The binder covered a largely nonpolar surface on a discoidin domain-containing protein from Xanthomonas, running from the exposed edge of a β-strand across neighboring strands to a helix near the C-terminus. The binder itself was an 83-residue miniprotein. All structures and effects on binding described here came from computation, not measurement.

Target sequence, possibly a single domain: MHSRLKNDDSIAAAVDGDRDTFWNAPDGSHHATLELQFKQPVTFDTALSMEWLNDGQLVQKYAVEVFRDGAWVKVAQAQAIGHMKIDHFPAVTASRVRLNILSSVDAAHIREFQLFNVGAAAAR

Starting binder: GTKRIRRRTGFKDQKLYRKRYINEDGEKITVIVPEGSDDQILAIFDENGNLIPEAVDLDDYELIEDDEIESEYEEGELIISVD

Modelled complex:
Amino acid sequence: MHSRLKNDDSIAAAVDGDRDTFWNAPDGSHHATLELQFKQPVTFDTALSMEWLNDGQLVQKYAVEVFRDGAWVKVAQAQAIGHMKIDHFPAVTASRVRLNILSSVDAAHIREFQLFNVGAAAAR
Amino acid sequence: GTKRIRRRTGFKDQKLYRKRYINEDGEKITVIVPEGSDDQILAIFDENGNLIPEAVDLDDYELIEDDEIESEYEEGELIISVD
């Protein structure tokens, strides 16, 4: 297996759809956030997260959160990301969305964080 | 501390495929798959539009519709915070 990331480019890798790249949380961190800010609110009911596992599975707890009325609100949470984690929830509309790594054994390695509206796609 | 990195990071134009299947009992499901992932199923819905939370063996089903759905492109900004 291989690691493809360099320091300066790692942040974009988590959201660029290229599964051969990943974002490194800062060295020595045990929690961190990856926030997406959109120019217009987006509506989504599904989040996909992927962890780079070459250094082992590091994420111990995470949440997907949206910023609403001055506070972060969890729309999903779990105790592992692993190779791929898909979270489904009632559709939300927000301009700020984050992957909140609440606990990790070492600096987290995130390959992907993507949002989808699968309910709209399924509608006739 | 908080580090803010301004980059153009949005949803890409990511195509979704809406695939409808039927089994020998006439039961239909709708499967949502993103472009660029060979075997990634994002969601499976029953005929009533309810999410099926478990894996489905598509070998029991025959494909009857396969439609491409364009996702809207949304530009965004990536921000990183550490504590």
């Amino acid at each position: 297996m291989h690691s493809r990331l360099k320091n300066d480019d790692s942040i974009a890798a988590a959201v660029d759809g290229d599964r051969d790249t990943f974002w490194n949380a800062p060295d020595g961190s045990h929690h961190a956030t990856l926030e997406l800010q959109f120019k217009q609110p987006v509506t989504f009911d599904t989040a996909l997260s992927m962890e780079w596992l070459n250094d082992g599975q590091l994420v111990q707890k995470y949440a997907v959160e949206v910023f609403r009325d001055g506070a972060w609100v969890k729309v999903a949470q779990a105790q592992a990301i692993g190779h791929m984690k898909i979270d489904h929830f009632p559709a939300v509309t927000a301009s700020r969305v984050r992957l909140n790594i609440l606990s990790s054994v070492d600096a987290a390695h995130i390959r992907e964080f993507q949002l989808f509206n699968v309910g709209a796609a399924a509608a006739r | 501390g908080t580090k803010r990195i301004r980059r153009r990071t949005g949803f890409k134009d990511q195509k979704l495929y809406r695939k409808r299947y039927i089994n020998e009992d006439g039961e239909k499901i709708t499967v949502i798959v993103p472009e660029g992932s060979d075997d990634q199923i994002l969601a499976i819905f029953d005929e009533n539009g309810n999410l099926i939370p478990e894996a489905v063996d598509l070998d029991d089903y025959e494909l009857i519709e396969d439609d491409e759905i364009e996702s809207e492109y949304e530009e965004g900004e990536l921000i990183i915070s550490v504590d």

Each mutant was made from the template, the best design up to that point, and compared with it. Changed residues always belong to the binder, and the partners they touch belong to the target.

The first mutant combined Gln14Asn, Ile32Val and Glu75Tyr. Gln14 had hydrogen-bonded to Gln114 and rested on Phe116, Ile32 had lain against Val118, Ala121 and Ala122 of the helix, and Glu75 had held Lys39 through a salt bridge and a backbone bond. The combination was computed to be neutral and was set aside. The polar links and the Ala121 contact disappeared, perhaps offset by Tyr75 settling on Leu36 and Phe38.

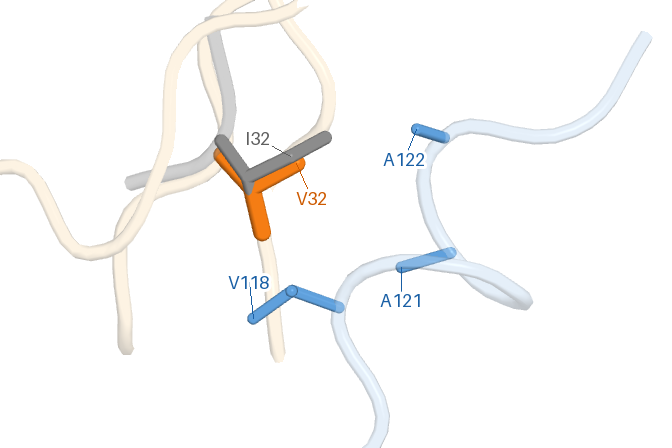
Ile32Val beside target Val118, Ala121 and Ala122, with the old side chain gray, the new one orange and the target's residues blue. Only one of the repeated predictions is pictured each time, with dashes for its possible hydrogen bonds; the text counts only contacts that most of the models share.

Next came Arg4Glu, Asp13Phe and Ser81Thr. Arg4 had grazed Gln37, Asp13 had lacked a steady partner, and Ser81 had paired with Thr33 at the strand edge. Computed to be favorable, this mutant became the template. Glu4 made no lasting contact and Thr81 kept the backbone pairing, while Phe13 lay on Phe38 and Val42, and the binder's Phe11 shifted toward Val15 and Leu36. Covering that hydrophobic patch plausibly helped, though no change was tested alone.

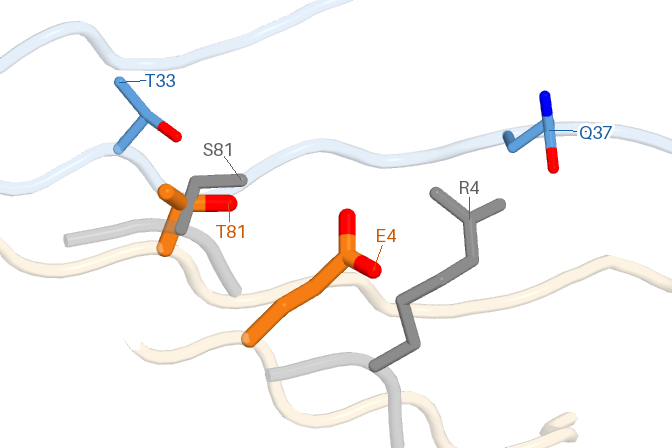
Ser81Thr and Arg4Glu with target Thr33 and Gln37.

Phe11Tyr and Gln40Ile followed. Phe11 had sat among Val15, Leu36 and Phe38, and the loop residue Gln40 had touched Met84 and hydrogen-bonded to Arg19. The pair was computed to be favorable and was carried forward. Tyr11 kept the ring's packing and added a hydrogen bond to the Leu115 backbone, while Ile40 traded Arg19 for nonpolar contact with Leu48. Either could explain the gain.

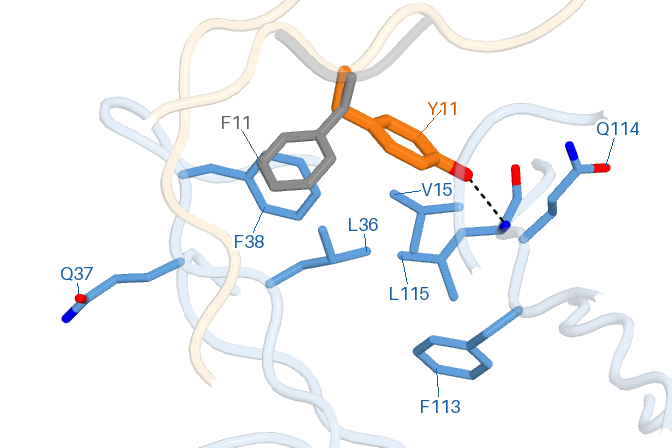
Phe11Tyr among target Val15, Leu36, Gln37, Phe38, Phe113, Gln114 and Leu115.

Ile32Val and Glu75Tyr were then tried with Glu77Asp. Ile32 had covered the helix, while Glu75 and Glu77 had made backbone bonds to Lys39 and Gln37. The computed effect was negligible, and the template stood. Val32 again lost Ala121 and Tyr75 only brushed Lys39, but Asp77 kept its bond, as suits an interaction made by the main chain.

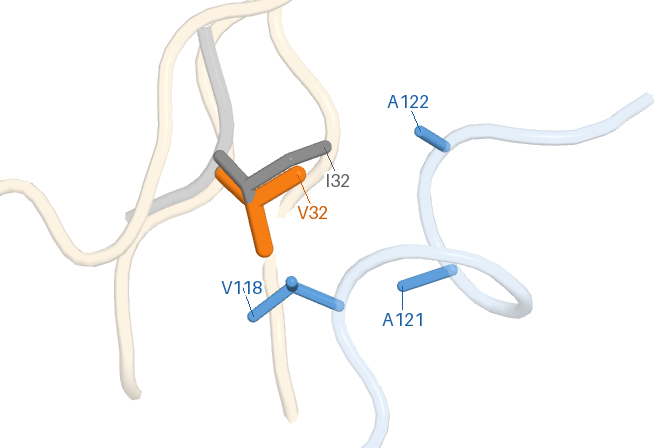
Ile32Val against target Val118, Ala121 and Ala122.

Another mutant paired Leu51Phe with Glu74Met. Leu51 had leaned on His88, and Glu74 had contacted Phe38, Gln40 and Val42. This was computed to make little difference and was not kept. Phe51 stayed on His88 and Met74 on Phe38 and Val42, so the greasier side chains apparently found no new surface to cover.

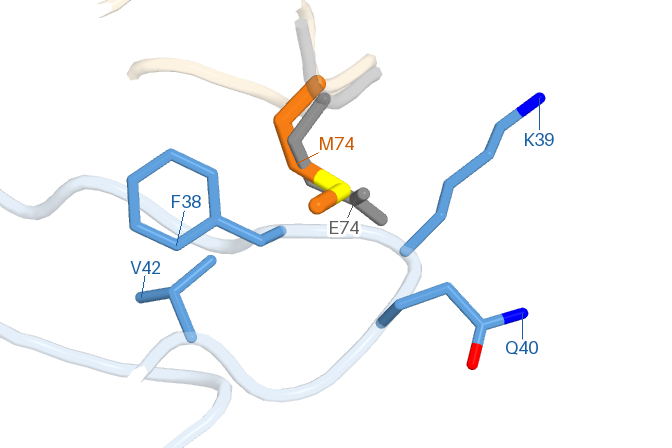
Glu74Met near target Phe38, Lys39, Gln40 and Val42.

Asp83Asn altered the binder's C-terminal residue, which had only skimmed His31. The change was computed to be neutral, leaving the template as it was. Asn83 sat more firmly on His31, but this peripheral contact seemed to count for little.

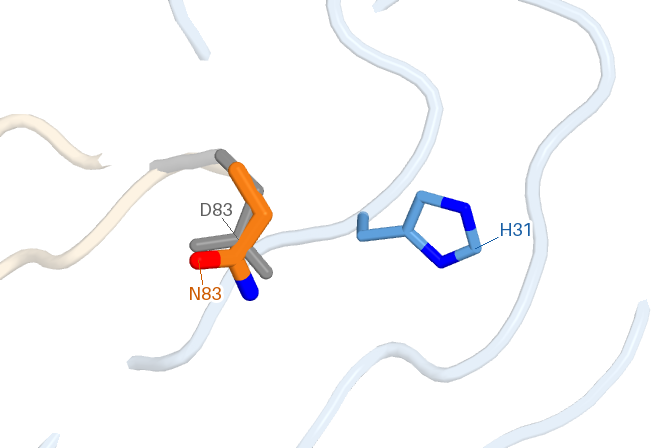
Asp83Asn next to target His31.

Gly76Ile put a side chain into the binder's pairing strand, where glycine had made only glancing contact with Gln37, Phe38 and Lys39. On its own, it was computed to be favorable, and it joined the template. Ile76 nestled against Leu36, Gln37 and Phe38, although the binder's Glu74 lost its hold on Phe38 and Val42. Isoleucine probably filled space that glycine had left empty, and its β-branched shape also suits a strand.

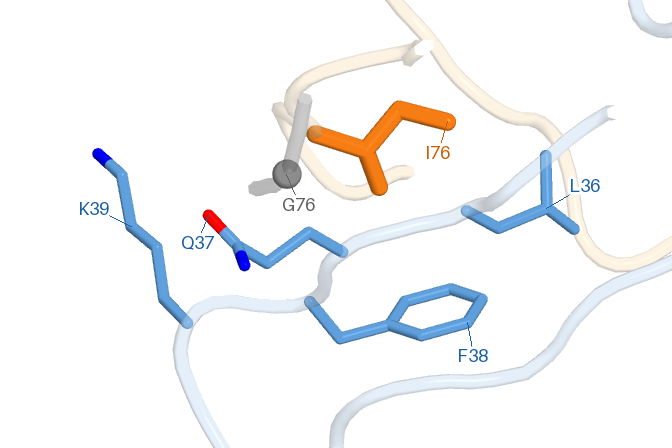
Gly76Ile alongside target Leu36, Gln37, Phe38 and Lys39.

Thr81Val replaced a hydroxyl with a methyl group on the residue paired with Thr33. The swap was computed to be unfavorable and was dropped. Val81 kept the backbone bond, so the contacts did not explain the result. The position may prefer some polarity, which both serine and threonine offered.

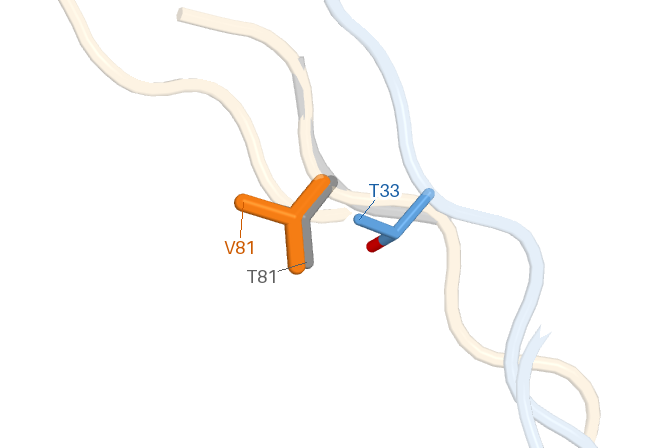
Thr81Val opposite target Thr33.

Val82Glu changed the neighboring residue, which had rested on Pro26. It was computed to be unfavorable, and valine stayed. Glu82 still reached Pro26, but packing on Leu34, Leu48 and Ala121 was lost elsewhere. A carboxylate probably made a poor partner for the nonpolar proline ring.

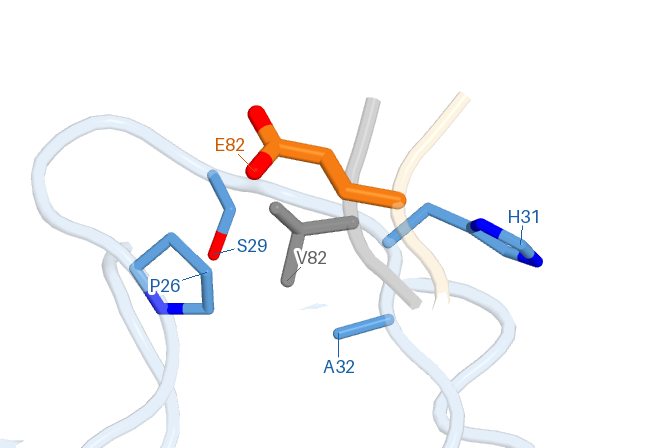
Val82Glu near target Pro26, Ser29, His31 and Ala32.

Arg7His was combined with Leu51Phe, at residues that had touched Ile11 and His88, respectively. The computed effect was unfavorable, so neither was retained. His7 had no steady partner, whereas Phe51 remained on His88. Because Leu51Phe had appeared in a neutral mutant, losing the arginine was the likelier cause.

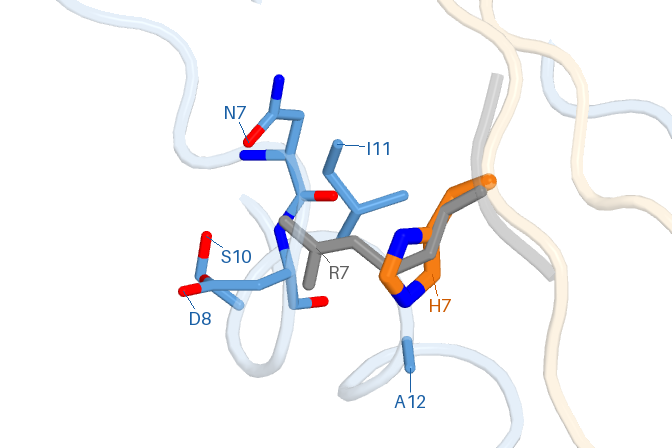
Arg7His beside target Asn7, Asp8, Ser10, Ile11 and Ala12.

Ile32Thr, Ala43Phe and Asp83Glu came together. Ile32 and Ala43 had both pressed on Val118, with Ile32 also covering Ala121 and Ala122, while Asp83 had grazed His31. The trio was computed to be strongly unfavorable and was discarded. The whole binder shifted: Thr32 held only Val118, Phe43 extended to His88, and Glu83 paired with the Thr33 backbone. A bulky ring and a polar group may both have fitted badly against the helix, but their effects could not be separated.

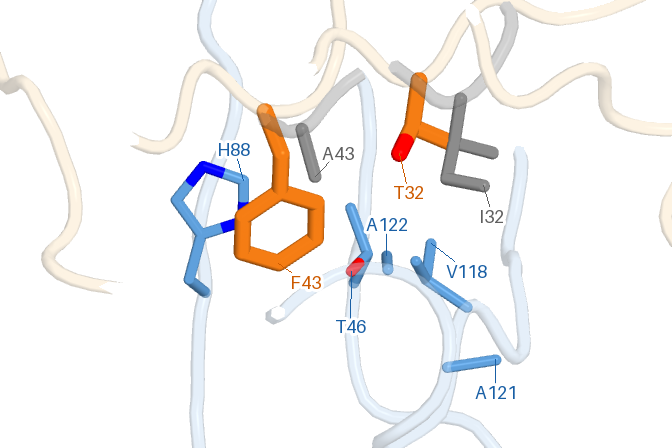
Ile32Thr and Ala43Phe with target Thr46, His88, Val118, Ala121 and Ala122.

Tyr11Arg and Phe45Met replaced two aromatic residues. Tyr11 had packed among Val15, Leu36 and Phe38 while hydrogen-bonding to Gln114 and Leu115, and Phe45 had covered Val118 and Ala122. This mutant, computed to be highly unfavorable, went no further. Arg11 turned toward Val15 and Asp16, Met45 touched only Ala120, and other contacts with Ala122 vanished. Two hydrophobic anchors seemed to have loosened at once.

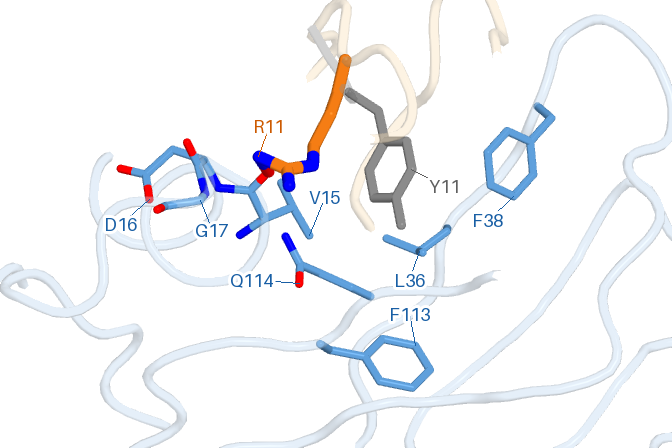
Tyr11Arg among target Val15, Asp16, Gly17, Leu36, Phe38, Phe113 and Gln114.

Tyr11His was tried with Glu77Trp, changing the same pocket residue and the backbone partner of Gln37. The outcome was computed to be unfavorable by a wide margin, and the template was kept. Trp77 preserved the pairing, but His11 held only Val15. Like arginine, histidine gave up Leu36, Phe38 and both of the tyrosine's hydrogen bonds, suggesting that this pocket needed a larger, mostly nonpolar ring.

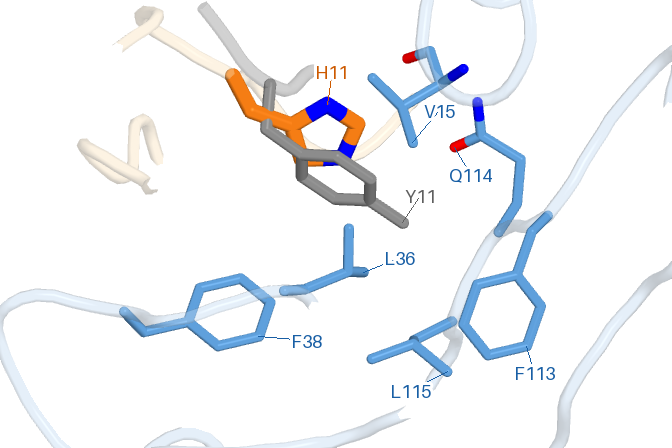
Tyr11His among target Val15, Leu36, Phe38, Phe113, Gln114 and Leu115.

In Arg7Val with Gln14Lys, the outgoing arginine had touched Ile11, and the glutamine had lain on Phe116 and hydrogen-bonded to Arg19. Together the changes were computed to be unfavorable and were left behind. Val7 still reached Ile11, while Lys14 moved to Gly17 and Gln114. Losing the glutamine's contacts, the arginine's charge, or both may have been responsible.

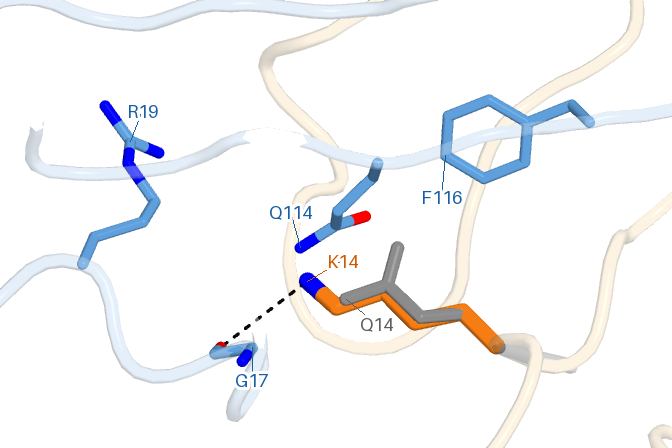
Gln14Lys near target Gly17, Arg19, Gln114 and Phe116.

Ile41Glu changed a loop residue that had scarcely met Ile86. It was computed to be unfavorable and was not adopted. Glu41 made equally little contact, but the binder's adjacent Ile40 lost Leu48. Ile41 may therefore have acted indirectly, by holding the loop in shape.

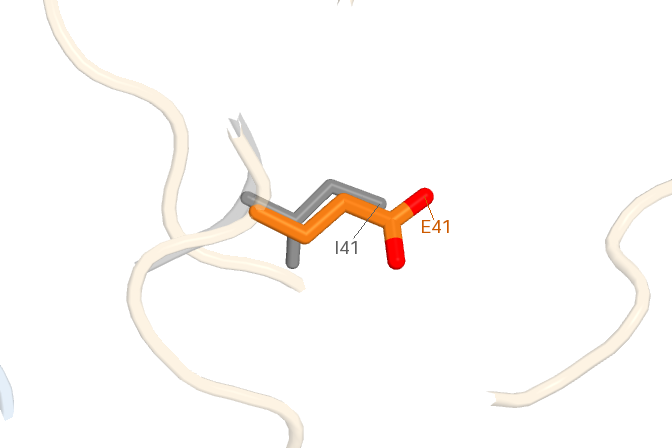
Ile41Glu, with no target residue close enough to be drawn.

Arg7Glu was paired with Phe45Met, where the old residues had contacted Ile11 and the helix residues Val118 and Ala122, respectively. The pair was computed to be unfavorable, and the template remained. Glu7 kept Ile11 and gained hydrogen bonds to it and Ser10, but Met45 lost Val118. All three replacements of Arg7 removed a positive charge near the target's Asp8 and Asp9, a possible common cost, although each came with a second change.

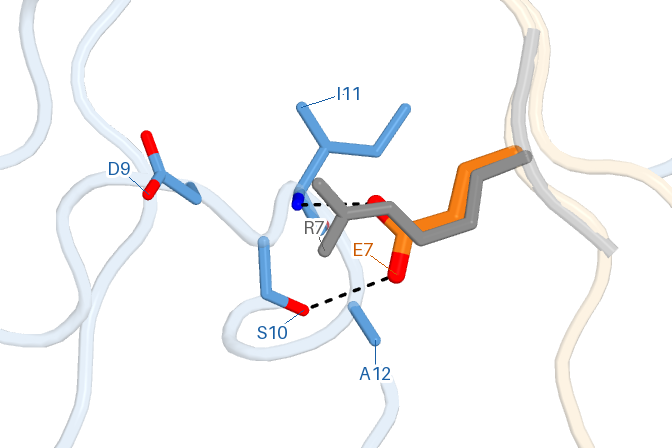
Arg7Glu beside target Asp9, Ser10, Ile11 and Ala12.

A further mutant carried Pro34Met, Glu35Asp and Ile40Leu. Pro34 had rested on Phe116, Glu35 had brushed Arg19, and Ile40 had covered Leu48 and Met84. The set was computed to be about neutral and was not taken up. Met34 added Leu48, Asp35 had no steady partner, and Leu40 matched isoleucine's contacts, suggesting that this patch accepted various nonpolar shapes.

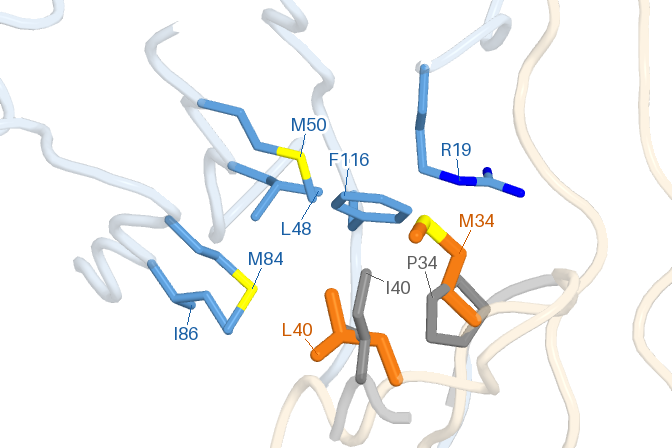
Ile40Leu and Pro34Met with target Arg19, Leu48, Met50, Met84, Ile86 and Phe116.

The best design overall was thus the template carrying Arg4Glu, Phe11Tyr, Asp13Phe, Gln40Ile, Gly76Ile and Ser81Thr. It was computed to be far more favorable than the starting binder, with a confidently predicted interface.

Final binder: GTKEIRRRTGYKFQKLYRKRYINEDGEKITVIVPEGSDDIILAIFDENGNLIPEAVDLDDYELIEDDEIESEYEEIELIITVD

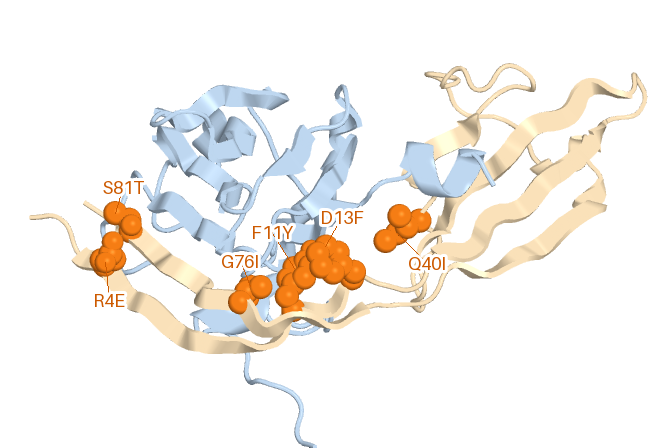
The final complex, with the target pale blue, the binder pale orange and the side chains that differ from the start as orange spheres.

For this target, the predictions favored a binder strand paired through its backbone with Thr33, Glu35 and Gln37, flanked by hydrophobic packing. The target's patch of Val15, Leu36, Phe38 and Val42 was best served by tyrosine at binder position 11, phenylalanine at 13 and isoleucine at 76, the last being the only gain traced to a single change. The target's helix suited a close nonpolar fit from binder Ile32, a small Ala43 and an aromatic Phe45, while its Leu48 and Met84 accepted isoleucine or leucine at binder position 40. The predictions also favored keeping the binder's Ile41, Thr81 and Val82 and, less certainly, Arg7 and Gln14. They argued against glutamate at binder positions 41 and 82 and, on evidence from combined changes, against arginine or histidine at 11 and added bulk or polarity against the helix.